Antibody Fv variants against ribosomal protein uS15

The target was small ribosomal subunit protein uS15 from Herminiimonas arsenicoxydans: MSLEKTSKAAIVADNARGANDTGSPEVQVALLTARINDLNGHFKAHSKDHHSRRGLIMMVNRRKSLLSYLKNKDATRYRDLIAKLGLRK

The starting Fv, numbered sequentially along each chain, was: VH: QVQLVQSGGGLVKPGGSLRLSCAASGFSLEFTGMSWIRQAPGKGLEWVSDIDDDGSDIEYADFVKGRLTISRDNVKNSMYLHMNSLRVEDTAVYYCARIGGNFKVWGQGTLVTVSA VL: EIVMTQSPGTLSLSPGETATLSCRASQMVSSGGLAWYQQRRGQAPRLLIYGAKYRHTDTPDRFRGSGSGTDFILTISRLEPEDFAVYYCQYTTIDTITFGQGTKLEIK

Co-folded model of the target and the binder:
């Protein structure tokens, strides 16, 4: 199940750092997290779908890269984001 | 249907050992962190341990003191709590739970009773 | 070490009333790490509120979270019979997860 337009907009609004923020690390990580959780829930119907698994791996790695970037740029923003999204691991 | 199904548990004497199991259904553990939380009879929730998606980052509560060990087997889509040197105060219902995102999925709980 | 203290320990109310549950942190915390859980008798806990104020999927809109800093509130409007349960707040750091001791919401 893919993200619906209204769900995406809510996630952007909840994680934006200011008006019109659609691209900050906080927004990108939140959107990736929602997509990862959504697609991971779809594996029941497609348990041997290697393309879906590879796509999930790529999203997890992209999220890790964004979190690493944010951690090096601004440790306070990083700690707040991982706490908010429950990503301590 | 996304769920965590737990097994293991039971009655054991002080100093004994048990292994608790937590199997994921409807999603793959390889993309998420996992946690153990316990609840003594009539008491509140107490965090035990966390493990990240590939097992490289593990944390324990201070009370564990090396007696409990978390592990995961992503091939079997399962997580474990290896319990050793058990004490009466370890008597509790043990829950596994998924860490990550806006979702926390909980297992049904497994009772561990440590009694002479 | 951050301690989460919930009050009251027990709250006795009737269906249709509004419950106000408090969770206080021993020091300033980020609202992003604050969550609320419901545990009905004989069941596992379930997530209600994350980030202090955001409702989890399937959480009824009568559940509202608020607060920041050290003081956090869960408000439950128009209490239904299934809402009489134990409620826990939780704070998550990089290193640890800490639960409050719980508030039991019981039928008057």
């Amino acid at each position: 199940m893919s993200l619906e337009k209204t769900s995406k907009a809510a996630i952007v609004a909840d994680n934006a750092r200011g008006a019109n923020d659609t691209g900050s690390p906080e927004v990108q990580v939140a959107l990736l997290t929602a997509r990862i959780n959504d697609l991971n829930g779809h594996f029941k119907a497609h348990s041997k779908d290697h393309h879906s698994r590879r796509g999930l791996i790529m999203m997890v790695n992209r999220r890790k890269s964004l979190l690493s970037y944010l951690k090096n740029k601004d440790a306070t923003r990083y700690r707040d984001l991982i706490a908010k999204l429950g990503l301590r691991k | 249907q996304v769920q965590l199904v737990q097994s293991g548990g039971g009655l054991v004497k002080p100093g004994g050992s048990l292994r608790l199991s937590c199997a994921a259904s409807g999603f793959s553990l390889e993309f998420t962190g996992m946690s153990w939380i316990r609840q003594a009879p009539g008491k509140g929730l107490e965090w035990v341990s966390d493990i990240d998606d590939d097992g490289s980052d593990i944390e324990y509560a201070d009370f564990v003191k090396g007696r409990l060990t978390i592990s995961r087997d992503n091939v079997k889509n399962s997580m474990y709590l290896h319990m050793n040197s058990l004490r009466v105060e370890d008597t509790a219902v043990y829950y596994c739970a998924r860490i990550g995102g806006n979702f926390k999925v909980w297992g049904q709980g497994t009772l561990v009773t440590v009694s002479a | 070490e951050i301690v989460m203290t919930q009050s009251p320990g027990t709250l006795s109310l009737s269906p249709g009333e509004t419950a106000t549950l408090s969770c206080r942190a021993s020091q300033m915390v980020s609202s992003g790490g604050l969550a609320w859980y419901q545990q009905r008798r004989g069941q596992a806990p379930r997530l209600l509120i994350y980030g202090a104020k955001y409702r989890h999927t399937d959480t009824p809109d009568r559940f509202r979270g608020s607060g920041s800093g050290t003081d956090f509130i869960l408000t439950i409007s128009r209490l239904e019979p299934e809402d009489f349960a134990v409620y826990y707040c939780q704070y998550t750091t990089i290193d640890t997860i800490t639960f409050g001791q719980g508030t039991k919401l019981e039928i008057k």

All structures and binding outcomes described here were computed by a model, not measured.

The first candidate carried light-chain I94L in CDR-L3, where isoleucine lay against target Arg79 and Ile82 and its backbone hydrogen-bonded to Arg88. It ranked about level with the starting design, which remained the incumbent. Leucine touched target Tyr78 and Arg79 but gave up Ile82 and the hydrogen bond, apparently an even trade.

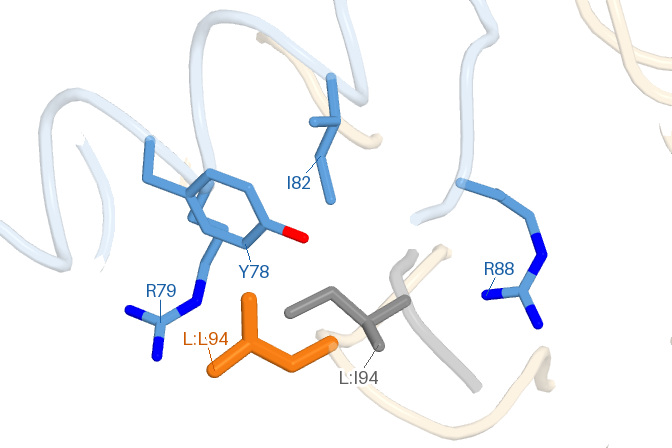
Light-chain I94L, with the old side chain gray, the new one orange, and target Tyr78, Arg79, Ile82 and Arg88 blue. In every panel, a dashed line is a polar contact in that particular model; the text counts only contacts that most of the models share.

Next came heavy-chain F31M and D53Y with light-chain S30T. Phe31 had covered target Asn40, Phe43, Leu56, Ile57 and Val60, Asp53 had formed a salt bridge with target Lys64, and Ser30 had hydrogen-bonded to target Asp80. The candidate scored below the incumbent and could not be placed reliably. Losing the aromatic ring or the charge pair may have been responsible.

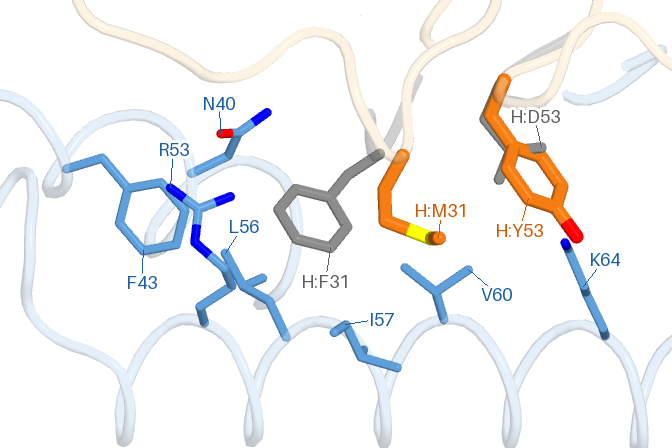
Heavy-chain F31M and D53Y, overlaid on the earlier pose, near target Phe43, Leu56, Ile57, Val60 and Lys64.

Heavy-chain E30D shortened the CDR-H1 acid that paired with target Arg53. It ranked lower, and its binding mode was uncertain. Aspartate keeps the charge but is one methylene shorter, so the salt bridge probably depended on reach.

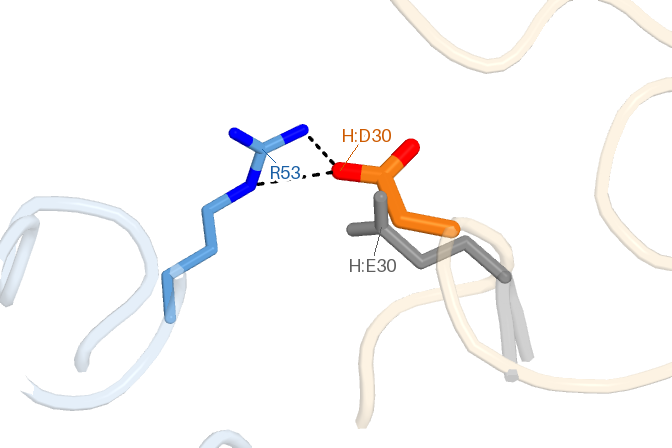
Heavy-chain E30D beside target Arg53.

Light-chain G32A added a methyl group to a CDR-L1 residue whose backbone hydrogen-bonded to that of target Lys84. The candidate came out ahead in the prediction and became the incumbent. Alanine kept the bond and rested against target Asp80 and Lys84, while heavy-chain Asn102 gained a hydrogen bond to the Lys84 backbone. The methyl probably filled a small gap and may have steadied the loop.

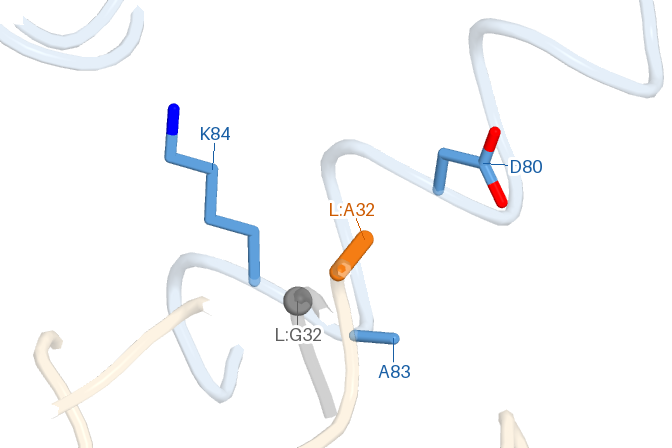
Light-chain G32A with target Asp80, Ala83 and Lys84.

Heavy-chain S28E and D53I were then combined with light-chain Y50H. The Ser28 backbone had bonded to target Asn40, Asp53 had paired with target Lys64, and the framework residue Tyr50 had leaned on target Lys84. This candidate was far inferior by the score, with no dependable pose. Removing the salt bridge was one plausible cost, though no change was tested alone.

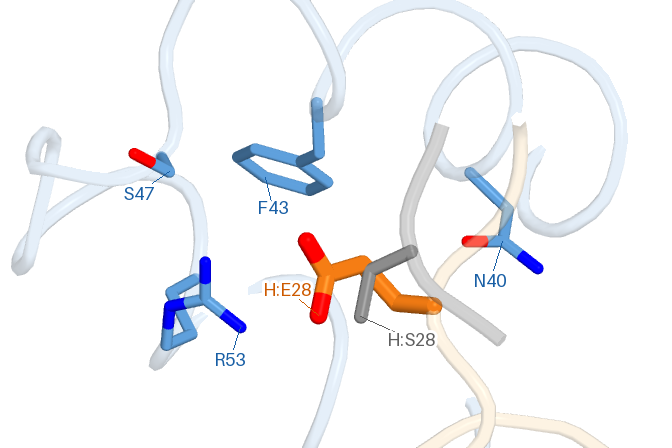
Heavy-chain S28E near target Asn40, Phe43, Ser47 and Arg53.

Light-chain G33K put a long, positive side chain on a CDR-L1 glycine that only grazed target Ala83. It ranked far lower, and the model could not settle on a complex. Lysine may have crowded the target helix or been repelled by its Arg79 and Lys84.

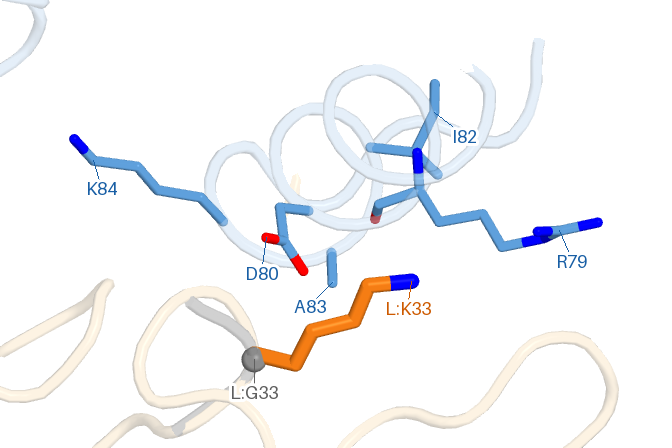
Light-chain G33K, overlaid on the earlier pose, beside target Arg79, Asp80, Ala83 and Lys84.

Another candidate joined heavy-chain S28P, E59W and I99Y. Ser28 had made its backbone bond to target Asn40, while Glu59 brushed target Arg88 and Ile99 lay against it. The set scored far below the incumbent and gave no trustworthy pose. Proline cannot donate a backbone hydrogen bond, and the large rings may have crowded the target's C-terminal tail.

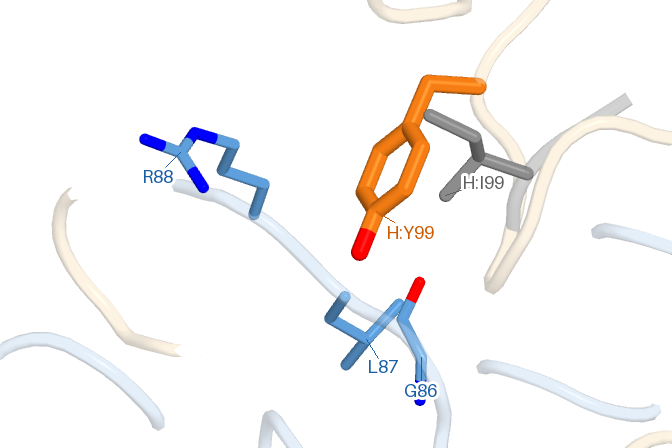
Heavy-chain I99Y near target Gly86, Leu87 and Arg88.

Heavy-chain S28F and T32H both altered CDR-H1, where Ser28 bonded to target Asn40 through its backbone and Thr32 had no steady partner. The pair was superior by the score and was carried forward. Phe28 kept the backbone bond and spread across target Asn40, Phe43, Arg53 and Leu56, and His32 hydrogen-bonded to Asn40. Light-chain Thr92 also met target Ala83. Both the added nonpolar burial and the new bond could have contributed.

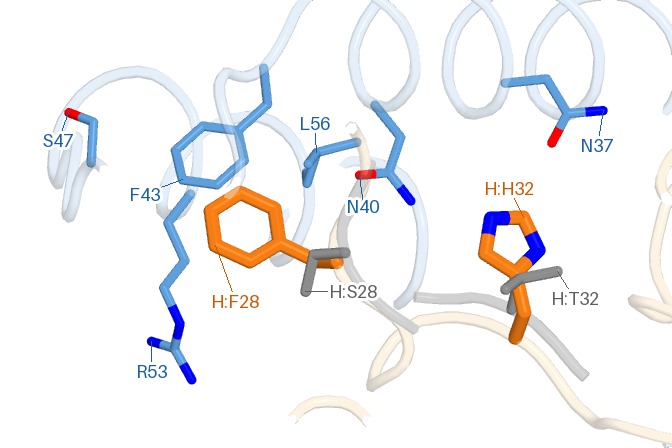
Heavy-chain S28F and T32H with target Asn37, Asn40, Phe43, Arg53 and Leu56.

Heavy-chain F28L, E30R and G33W followed in the same loop. They replaced the ring lying on target Phe43 and Leu56, the acid paired with target Arg53, and a glycine just touching target Lys89. The candidate came out far behind in the prediction, its placement unresolved. Arginine facing arginine was a likely penalty, though the lost ring or bulky tryptophan could also have mattered.

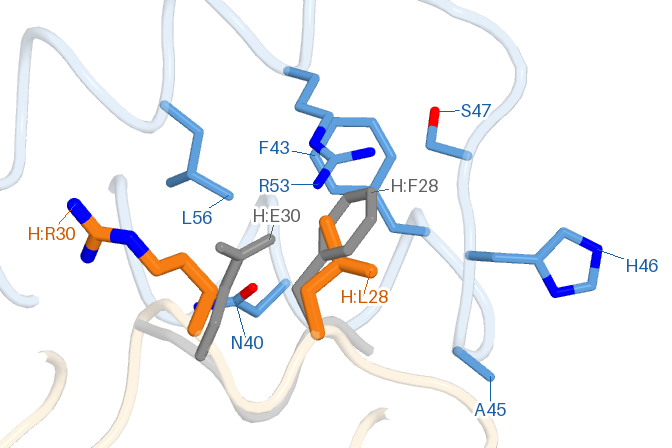
Heavy-chain F28L and E30R near target Asn40, Phe43, Arg53 and Leu56.

Heavy-chain D52N and E59D in CDR-H2 came with light-chain T96S in CDR-L3. Asp52 and Glu59 had both rested against target Lys89, and Thr96 had skimmed target Arg88. This candidate ranked higher and took over as the incumbent. Asn52 and Ser96 kept similar contacts, while Asp59 formed salt bridges with target Arg88 and Lys89. Heavy-chain Asp50 gained a bridge to Lys89, and light-chain Thr92 reached Arg88. The acids seemed better arranged around the basic tail, but credit belonged to the changes as a group.

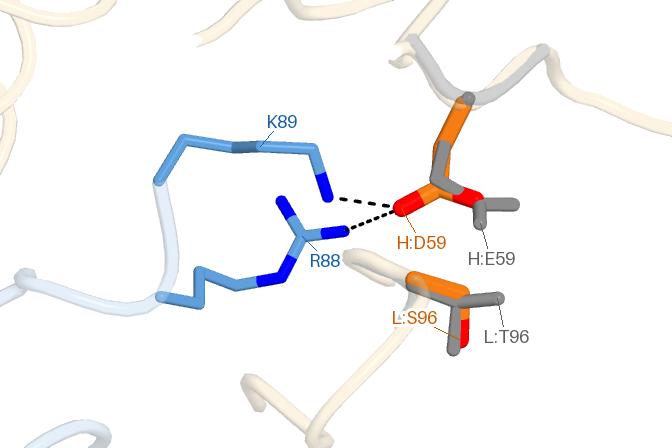
Heavy-chain E59D and light-chain T96S with target Arg88 and Lys89.

Heavy-chain N52Q lengthened the amide lying against target Lys89. It was expected to hurt binding and was dropped. Glutamine hydrogen-bonded to the backbone of target Arg88, and heavy-chain Ile99 gained contact with Leu87 and Arg88. However, heavy-chain Asp50 lost its salt bridge to target Lys89, and both it and Asp59 stopped packing against that lysine. The longer side chain probably shifted the tail within its acidic cradle.

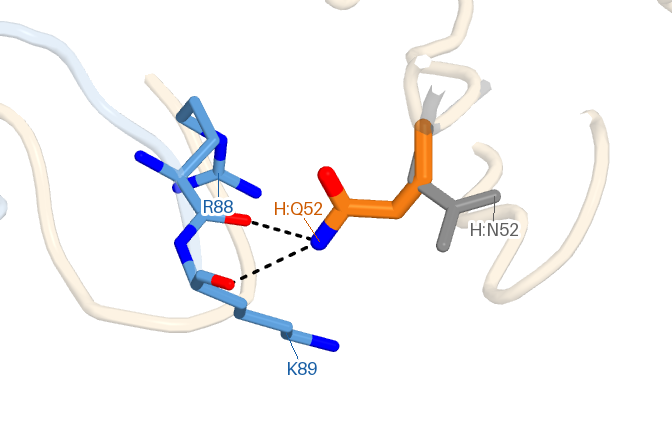
Heavy-chain N52Q with target Arg88 and Lys89.

Heavy-chain N52Q was also tried with light-chain G51L and D95P. Besides Asn52 on target Lys89, these affected a CDR-L2 glycine at the edge of target Lys84 and a CDR-L3 aspartate whose backbone bonded to target Arg88. The candidate scored far below the incumbent and had no reliable pose. Since N52Q alone had cost less, leucine's bulk or proline's rigid backbone probably added to the damage.

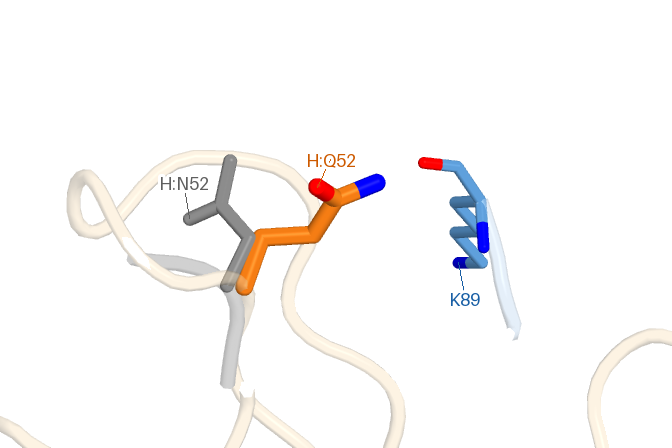
Heavy-chain N52Q beside target Lys89.

Heavy-chain D50L and N102T were grouped with light-chain D95Y. Asp50 had bridged target Arg88 and Lys89, Asn102 had bonded to the backbones of target Lys84 and Leu85, and the Asp95 backbone had bonded to Arg88. The result ranked far lower, with an uncertain binding mode. Putting leucine against positive charges was a plausible cause, though not an isolated one.

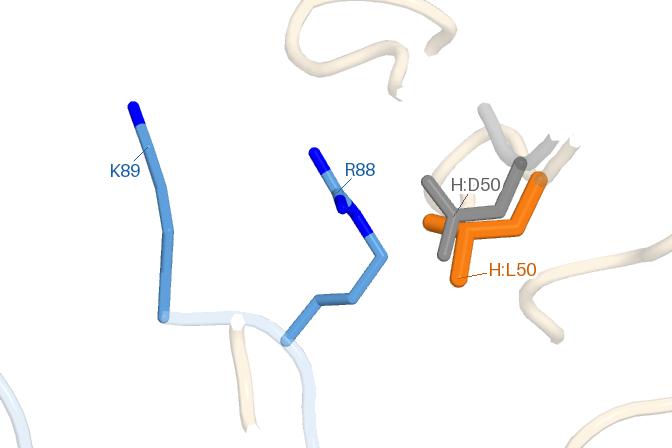
Heavy-chain D50L beside target Arg88 and Lys89.

Heavy-chain I99G removed a CDR-H3 side chain that by then lay against target Lys89. It was expected to help binding and entered the incumbent. Glycine made only slight contact with target Gly86. Heavy-chain Asn102 settled against Gly86, but it and Gly101 lost their backbone bonds to target Leu85. These contacts did not explain the gain, although the loop or tail may have needed more room.

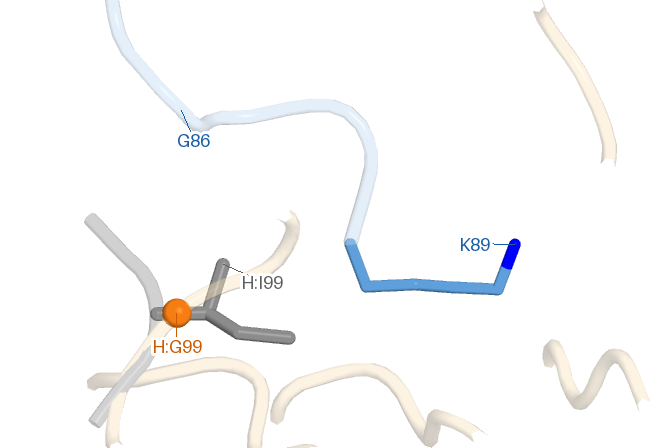
Heavy-chain I99G with target Gly86 and Lys89.

Heavy-chain D59G and G101L replaced the acid bridging target Arg88 and Lys89 and a CDR-H3 glycine in light contact with target Gly86. The candidate fell far behind in the prediction and could not be positioned with confidence. Lost charge pairing, crowding by leucine, or both could have been responsible.

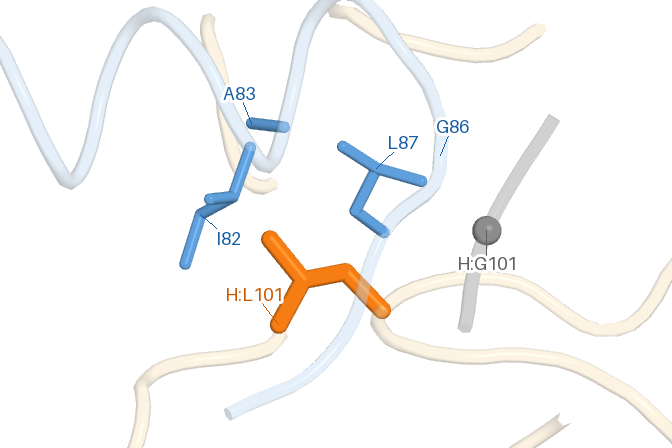
Heavy-chain G101L near target Ile82, Ala83, Gly86 and Leu87.

The best design carried heavy-chain S28F, T32H, D52N, E59D and I99G with light-chain G32A and T96S. It ranked far higher than the start and had a confidently predicted interface: VH: QVQLVQSGGGLVKPGGSLRLSCAASGFFLEFHGMSWIRQAPGKGLEWVSDINDDGSDIDYADFVKGRLTISRDNVKNSMYLHMNSLRVEDTAVYYCARGGGNFKVWGQGTLVTVSA VL: EIVMTQSPGTLSLSPGETATLSCRASQMVSSAGLAWYQQRRGQAPRLLIYGAKYRHTDTPDRFRGSGSGTDFILTISRLEPEDFAVYYCQYTTIDSITFGQGTKLEIK

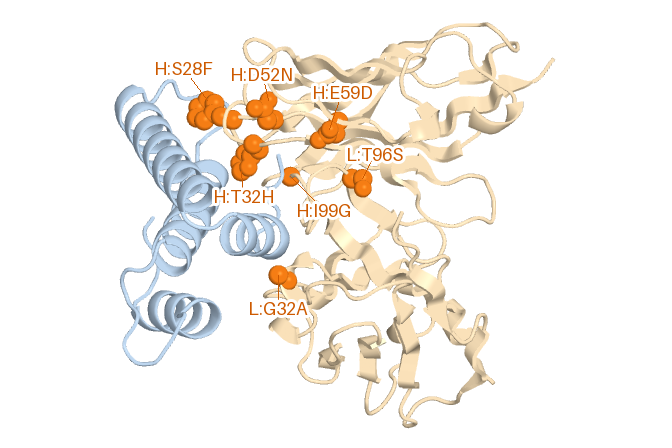
The whole final complex, with the target pale blue, the binder pale orange, and side chains differing from the start as orange spheres.

Overall, the predictions favored a binder that served three regions of uS15. On the helical face around target Asn40, Phe43, Leu56, Ile57 and Val60, they favored aromatic rings at heavy-chain 28 and 31 and a hydrogen-bonding histidine at 32. Acids flanked these, with heavy-chain Glu30 long enough to reach target Arg53 and Asp53 facing target Lys64.

At the basic tail, target Arg88 and Lys89, the preferred arrangement had aspartates at heavy-chain 50, 57 and 59, a short amide at 52, and glycines at 99 to 101 beside target Gly86. Along target Arg79 to Lys84, it had small residues at light-chain 30, 32 and 33, tyrosines at 50 and 54 against Lys84, heavy-chain Asn102 bonded to that lysine's backbone, and either isoleucine or leucine at light-chain 94.

The predictions argued against shortening heavy-chain Glu30, lengthening heavy-chain Asn52, or putting lysine at light-chain 33. Removing interface acids, introducing prolines and replacing interface glycines with bulky residues also looked unfavorable, although that evidence came mostly from candidates with several changes.